User: The target is a TonB-dependent receptor from Pasteurellaceae: MKKILLLASFSVFSASAMAEDFHQNCVDYFKAIEESKDMPAESKKMMLDTIKPQFAALPKEAQAEACKQALADLKESAKEE

The starting nanobody, numbered sequentially, is: QVQLQESGGGLVQAGGSLRLSCAASGSVLSDNMRTWYRQAPGKQREWVATMFIMGYKTYASSVEGRFTLSRDNAKNTVYLQMNSLKPEDTAVYYCNLRQGSTQYWGQGTQVTVSS

Folding the sequences together gives this model.
Amino acid sequence: MKKILLLASFSVFSASAMAEDFHQNCVDYFKAIEESKDMPAESKKMMLDTIKPQFAALPKEAQAEACKQALADLKESAKEE
Amino acid sequence: QVQLQESGGGLVQAGGSLRLSCAASGSVLSDNMRTWYRQAPGKQREWVATMFIMGYKTYASSVEGRFTLSRDNAKNTVYLQMNSLKPEDTAVYYCNLRQGSTQYWGQGTQVTVSS
């Protein structure tokens, strides 16, 4: 049943993640999280799993602006060393 | 089911302020995402601001520094404080609530900024 959903119906798995590429600003933001040395790998994974669906729900123009802001905020936090 | 009610719109002079409310009622989950959109006559709907599930807030560049999101969890209400309003902010403002794979829309509230 779950395997068949990829081809015959509105598959929640494939339609949200693979068919709708993120705006490049979001790709950059997610990569910056993955490369951060401030968090354990498990914490990065949990954060990414939580935020990716939320950003995917936004139109591409909104992704561009929201992820640009998010990346800038992430970089500002890293400067507080 | 979830119902959204926007309020707080109206007529204001440029430089003025308004606070919009998006009150959610019904089967509202604690993990929900609230987004404000706006649509001016003859234009496509435009993203304004999002409050993410964990409370992170983002804003369109055209409103950043002037608009602020906040929420009152006891009332299931998200607010959009709009300061230093400009004529180009004139639009119908719509609230969207997303929880899980389901989304809900309010009917909108009119904001008119006179010069």

Reply: All structures and binding outcomes here are computational estimates, and none has been measured.

User: How does the nanobody variant with p.Thr50Ile, p.Phe52Ile, p.Lys57Ser and p.Arg98Glu compare with the start in affinity?

Reply: It is predicted to fall far short. Originally, the binder's CDR2 Phe52 rests against target Gln54 and Phe55, and its CDR3 Arg98 against target Ala57, while its Thr50 and Lys57 only graze the surface. The variant cannot be placed reliably, so no single swap takes the blame.

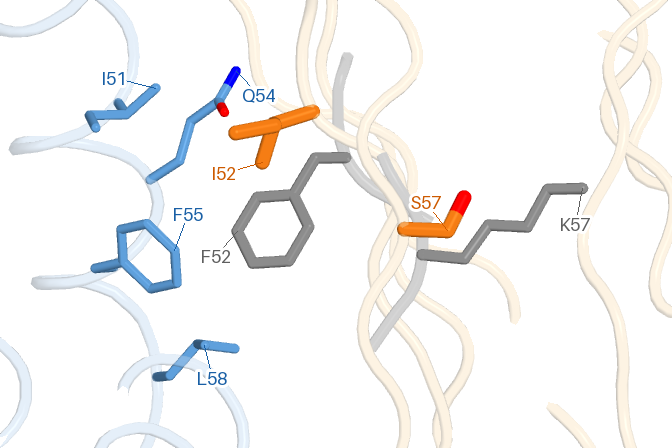
Swaps p.Phe52Ile and p.Lys57Ser, with old side chains gray, new ones orange, and target Ile51, Gln54, Phe55 and Leu58 blue. In every panel, a dashed line is a polar contact in that particular model; only those that persist from model to model count as bonds in the text.

User: Is combining p.Phe52His, p.Tyr56Ile, p.Thr58Leu and p.Arg98Val neutral for binding?

Reply: No, it is predicted to be very detrimental. Besides altering binder Phe52 and Arg98, it replaces CDR2 Tyr56, which touches target Ala70 and hydrogen-bonds to Asp73, and CDR2 Thr58, which meets target Ala66 and Gln69. No dependable complex emerges.

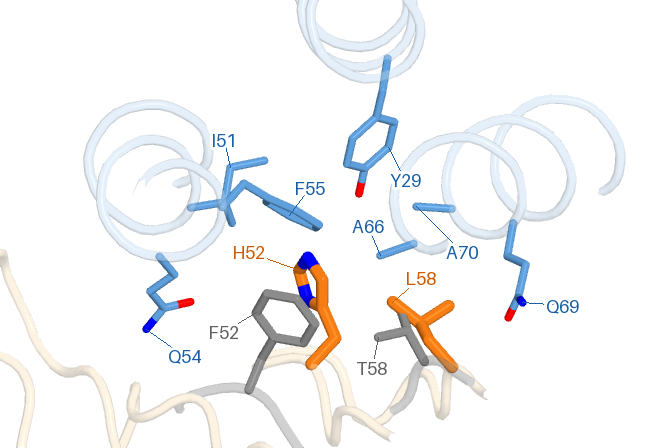
Swaps p.Thr58Leu and p.Phe52His near target Gln54, Phe55, Ala66 and Gln69.

User: Do p.Ile53Leu, p.Tyr56Asn, p.Thr58Glu and p.Tyr59Trp strengthen the binder's hold?

Reply: No, predicted binding gets much weaker. In the start, CDR2 Ile53 and Tyr59 make backbone hydrogen bonds to target Gln54 and Gln69, respectively. The variant's placement is too uncertain to show what survives.

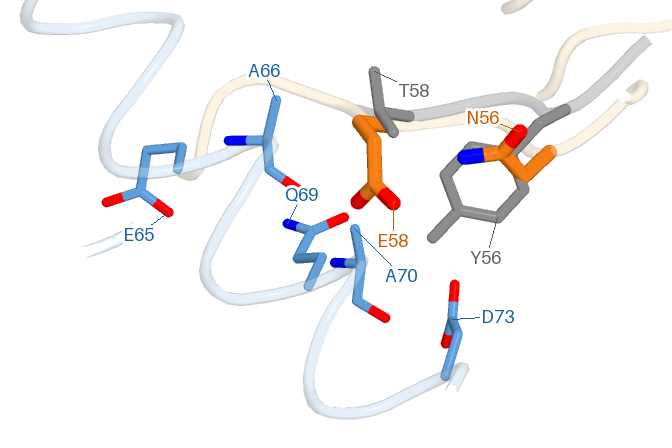
Swaps p.Thr58Glu and p.Tyr56Asn near target Ala66, Gln69, Ala70 and Asp73.

User: Does p.Tyr56Asp strengthen or weaken the complex?

Reply: It weakens the modelled complex. Tyrosine reaches target Ala70 and Asp73, whereas aspartate makes no lasting contact. It is probably too short, and Asp73 may repel its negative charge.

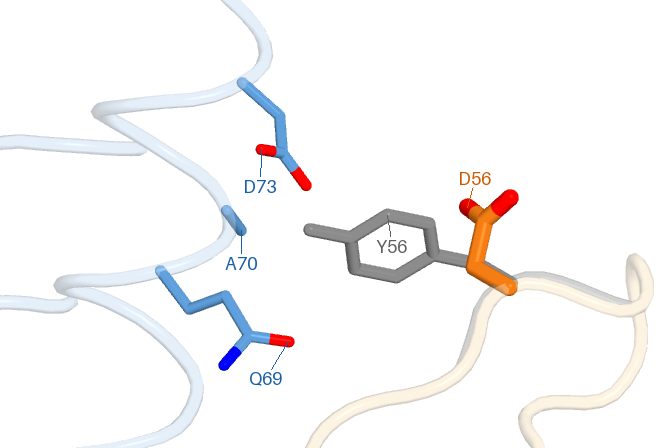
Swap p.Tyr56Asp beside target Gln69, Ala70 and Asp73.

User: Is the variant with p.Met33Tyr, p.Phe52Tyr, p.Ile53Ser and p.Tyr56Met expected to keep, gain or lose binding?

Reply: It is expected to lose a great deal. CDR1 Met33, which lies against target Gln54 and Leu58, changes along with CDR2. Without a trustworthy structure, the cause stays unclear.

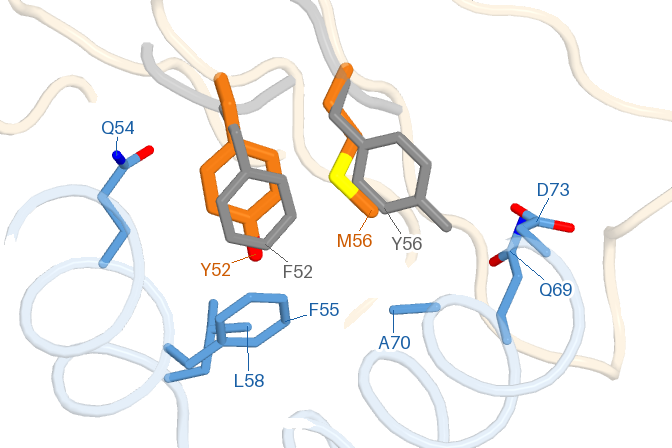
Swaps p.Tyr56Met and p.Phe52Tyr, overlaid on the earlier pose, near target Gln54, Phe55, Ala70 and Asp73.

User: Can p.Phe52Met be regarded as beneficial for engaging the target?

Reply: No, it is predicted to be highly detrimental, leaving no well-defined binding mode. Methionine is hydrophobic but flexible, so the fit against target Gln54 and Phe55 may need a flat, rigid ring.

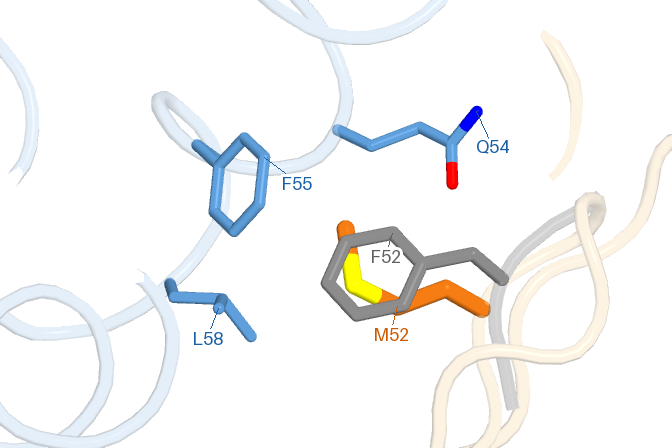
Swap p.Phe52Met beside target Gln54, Phe55 and Leu58.

User: How does combining p.Met33Val, p.Thr35Ser, p.Phe52Gly and p.Lys57Arg compare with the running best?

Reply: Its predicted affinity falls far below that of the start, and its position is unresolved. Glycine removes the ring facing target Phe55, and the CDR1 swaps shrink side chains near target Leu58, plausibly leaving gaps.

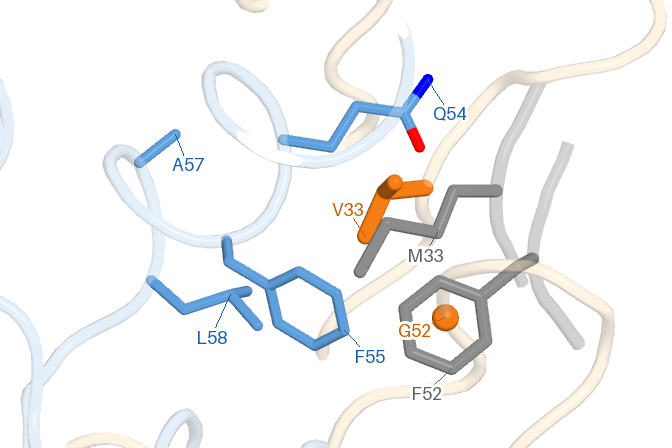
Swaps p.Met33Val and p.Phe52Gly near target Gln54, Phe55, Ala57 and Leu58.

User: Are p.Phe52Leu, p.Ile53Tyr, p.Tyr59Leu and p.Arg98Asn neutral together?

Reply: No, computed binding suffers badly. The original residues contact target Gln54, Phe55, Ala57 and Gln69, but the variant finds no convincing fit. Losing binder Phe52 may contribute, though it is not isolated here.

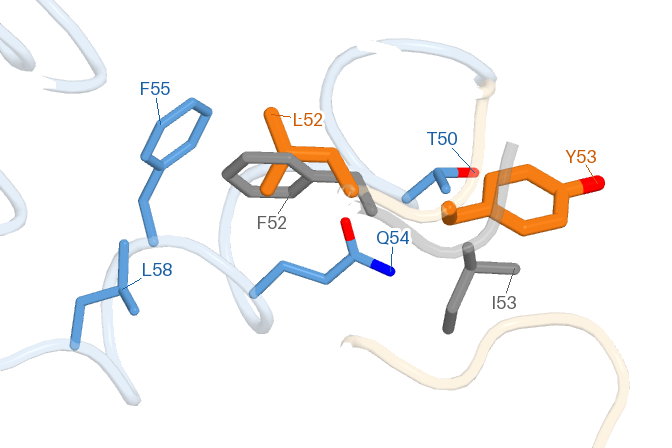
Swaps p.Phe52Leu and p.Ile53Tyr near target Thr50, Gln54, Phe55 and Leu58.

User: Does p.Phe52Ile alone strengthen the hold?

Reply: No, predicted binding gets far weaker, again without a reliable arrangement. Like methionine, isoleucine seems unable to replace the ring against target Gln54 and Phe55, suggesting that hydrophobicity alone is insufficient.

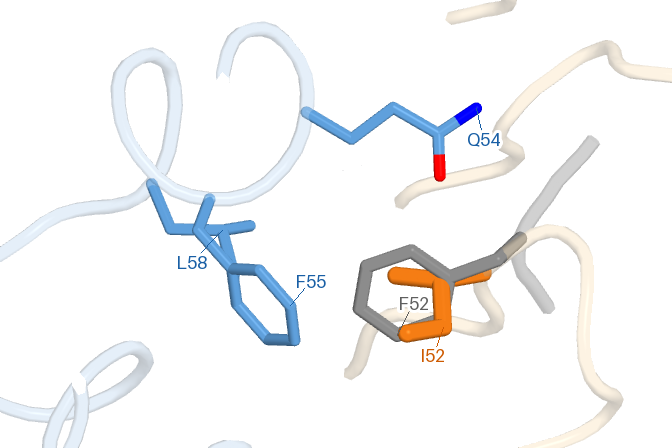
Swap p.Phe52Ile beside target Gln54, Phe55 and Leu58.

User: Do p.Met54Phe, p.Tyr56Phe, p.Arg98Tyr and p.Gln103His strengthen or weaken the complex?

Reply: They strengthen the modelled complex, making this the running best. Binder residue 54 moves from target Thr50 to the more hydrophobic Ile51. Binder Phe56 gives up the hydrogen bond but lies against target Gln69, Ala70 and Asp73. In CDR3, Tyr98 keeps the contact with target Ala57, and His103 joins it. Binder Phe52 and Ile53 also gain target Leu58 and Thr50, respectively. Broader packing may explain the gain, but no swap can be credited alone.

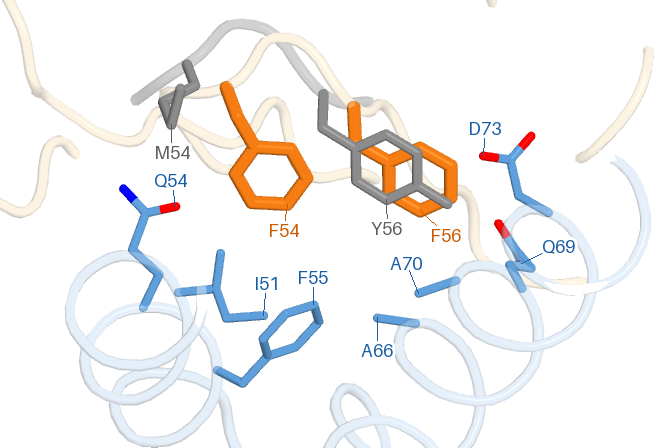
Swaps p.Tyr56Phe and p.Met54Phe near target Ile51, Gln69, Ala70 and Asp73.

User: Is p.Met33Phe expected to keep, gain or lose binding?

Reply: It is expected to lose binding. Phenylalanine still meets target Gln54, but the binder shifts, perhaps because the ring fits less easily than flexible methionine.

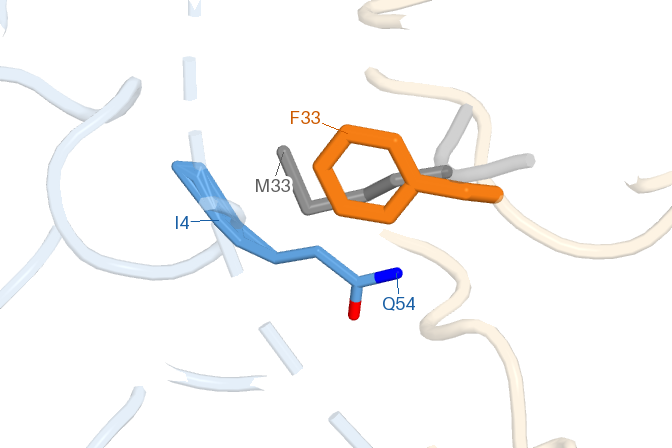
Swap p.Met33Phe, with the old binder overlaid on the new pose, near target Ile4 and Gln54.

User: Can p.Phe56Ser be regarded as beneficial?

Reply: No, it is predicted to be detrimental. Serine, presumably too small, loses the packing against target Gln69, Ala70 and Asp73, although binder Phe54 picks up target Thr50.

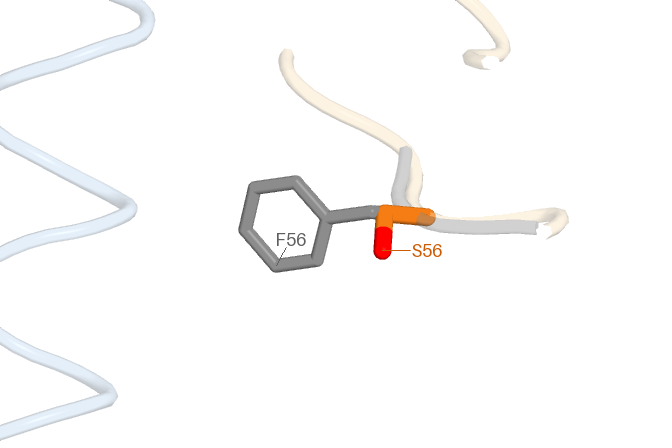
Swap p.Phe56Ser, with the old binder overlaid on the new pose and no target residue close enough to draw.

User: How does p.Phe56Leu with p.Thr58Ile compare with the running best?

Reply: It falls short in predicted affinity. Binder Ile58 adds target Ala70 and binder Phe54 adds target Thr50, but leucine only skims the surface. Losing the ring may outweigh those gains, or isoleucine may itself be unhelpful.

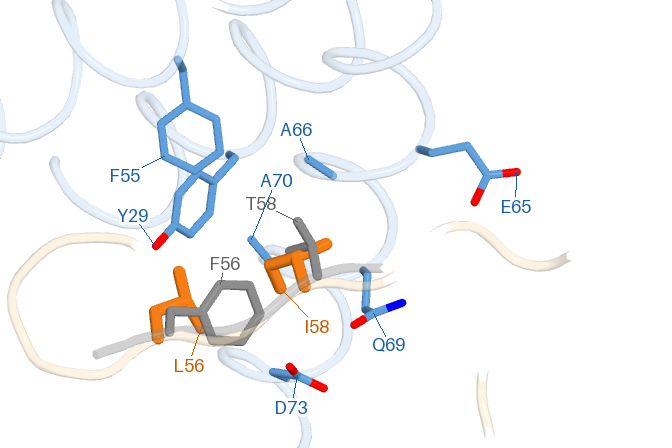
Swaps p.Thr58Ile and p.Phe56Leu near target Ala66, Gln69, Ala70 and Asp73.

User: Is p.Thr58Ala neutral for binding?

Reply: No, it is predicted to be beneficial, and joins the running best. Alanine keeps target Ala66 and releases Gln69, while binder Phe52 gains target Ala66 and binder Phe54 gains target Phe55. A smaller side chain may let the nearby rings settle closer.

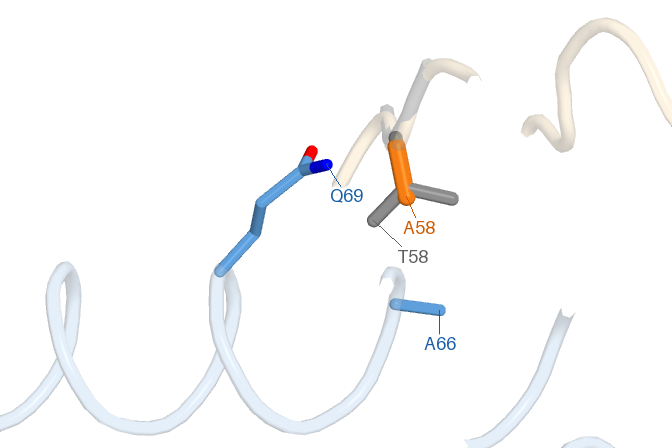
Swap p.Thr58Ala beside target Ala66 and Gln69.

User: Do p.Arg34Val and p.Ile53Ser strengthen the hold?

Reply: Yes, they strengthen predicted binding, and both are carried forward. Binder Ser53 keeps the backbone hydrogen bond to target Gln54 and trades packing for a side-chain hydrogen bond, which suits that polar amide. Binder Phe52 loses target Ala66. CDR1 residue 34 makes no steady contact either way, but could contribute indirectly.

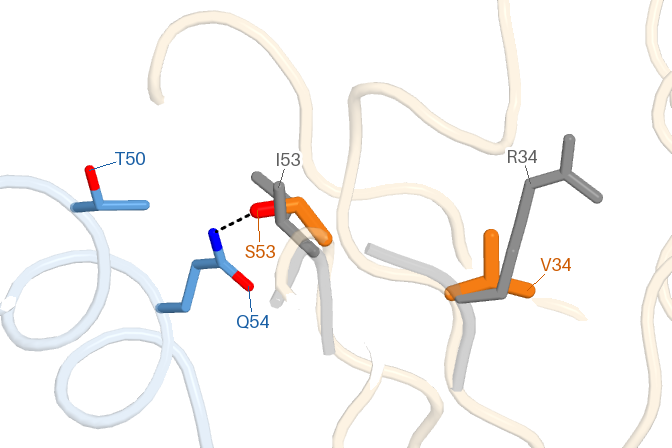
Swaps p.Ile53Ser and p.Arg34Val, shown with target Thr50 and Gln54.

User: Do p.Thr35Ile, p.Thr50Asn, p.Ser53Arg and p.Phe54Met strengthen or weaken the complex?

Reply: They greatly weaken the modelled complex. Binder Ile35 and Asn50 now press against target Leu58, but binder Arg53 loses the side-chain hydrogen bond, and binder Met54 trades target Gln54 and Phe55 for Thr50. Binder Trp47 and Phe56 also lose target Ala66 and Asp73, respectively. Together, these losses probably outweigh the added packing.

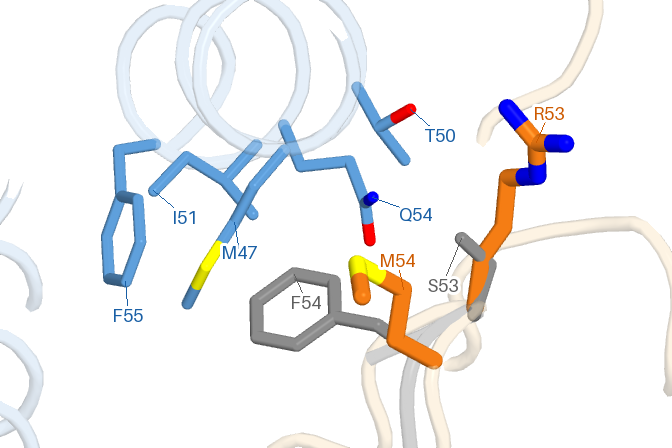
Swaps p.Phe54Met and p.Ser53Arg near target Thr50, Ile51, Gln54 and Phe55.

User: Is p.Lys57Ile expected to keep, gain or lose binding?

Reply: It is expected to keep about the same binding, so the running best stands. Either side chain only brushes target Gln69, which may explain why the charge matters little.

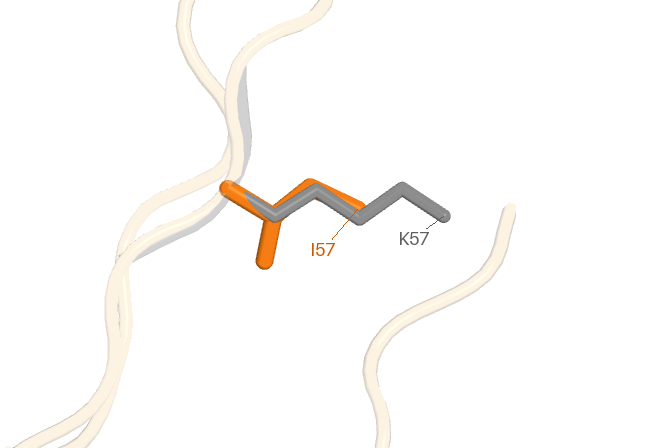
Swap p.Lys57Ile, with no target residue close enough to draw.

User: Can p.Tyr59His with p.Tyr98Phe be regarded as beneficial?

Reply: No, the pair is predicted to be inconsequential and is not kept. Binder His59 preserves the backbone hydrogen bond to target Gln69, while binder Phe98 retains target Ala57 and adds Gln54. Neither tyrosine hydroxyl appears essential.

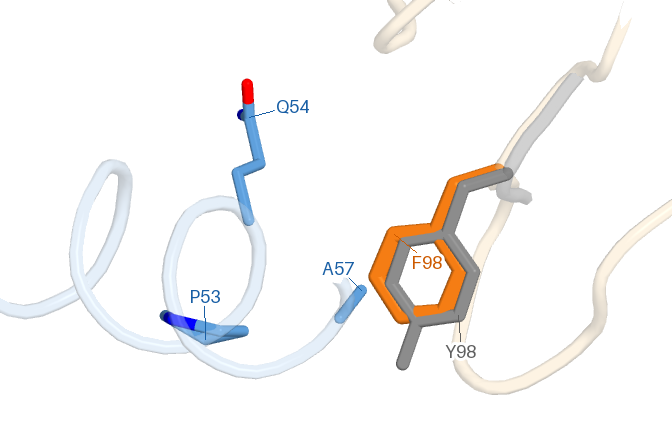
Swap p.Tyr98Phe beside target Pro53, Gln54 and Ala57.

User: Which design is best overall, and what does this target want?

Reply: The best carries p.Arg34Val, p.Ile53Ser, p.Met54Phe, p.Tyr56Phe, p.Thr58Ala, p.Arg98Tyr and p.Gln103His. It is predicted to bind far better than the start, with a confidently modelled interface: QVQLQESGGGLVQAGGSLRLSCAASGSVLSDNMVTWYRQAPGKQREWVATMFSFGFKAYASSVEGRFTLSRDNAKNTVYLQMNSLKPEDTAVYYCNLYQGSTHYWGQGTQVTVSS

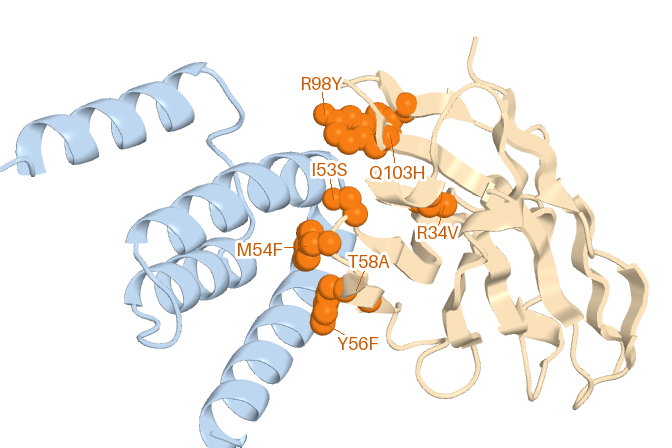
The final complex, with the target pale blue, the binder pale orange and side chains differing from the start as orange spheres.

The predictions favor an aromatic CDR2 against the target's helices: binder Phe52 on target Gln54, Phe55 and Leu58, binder Phe54 on target Ile51, Gln54 and Phe55, and binder Phe56 on target Gln69, Ala70 and Asp73. Beside these rings they favor a small alanine at 58 and a hydrogen-bonding serine at 53, with CDR3 rings at 98 and 103 on target Ala57. The gains at binder positions 53, 54, 98 and 103 are seen only in combinations.

The favored design also keeps its flexible Met33, its backbone bond from residue 59, and its framework contacts: Trp47 on target Ala62, Glu65 and Ala66, Tyr37 on target Pro59, and Ser61 bonded to target Glu65. In the binder, the predictions argue against a bulky ring at 33, short polar residues at 56 and, above all, replacing Phe52.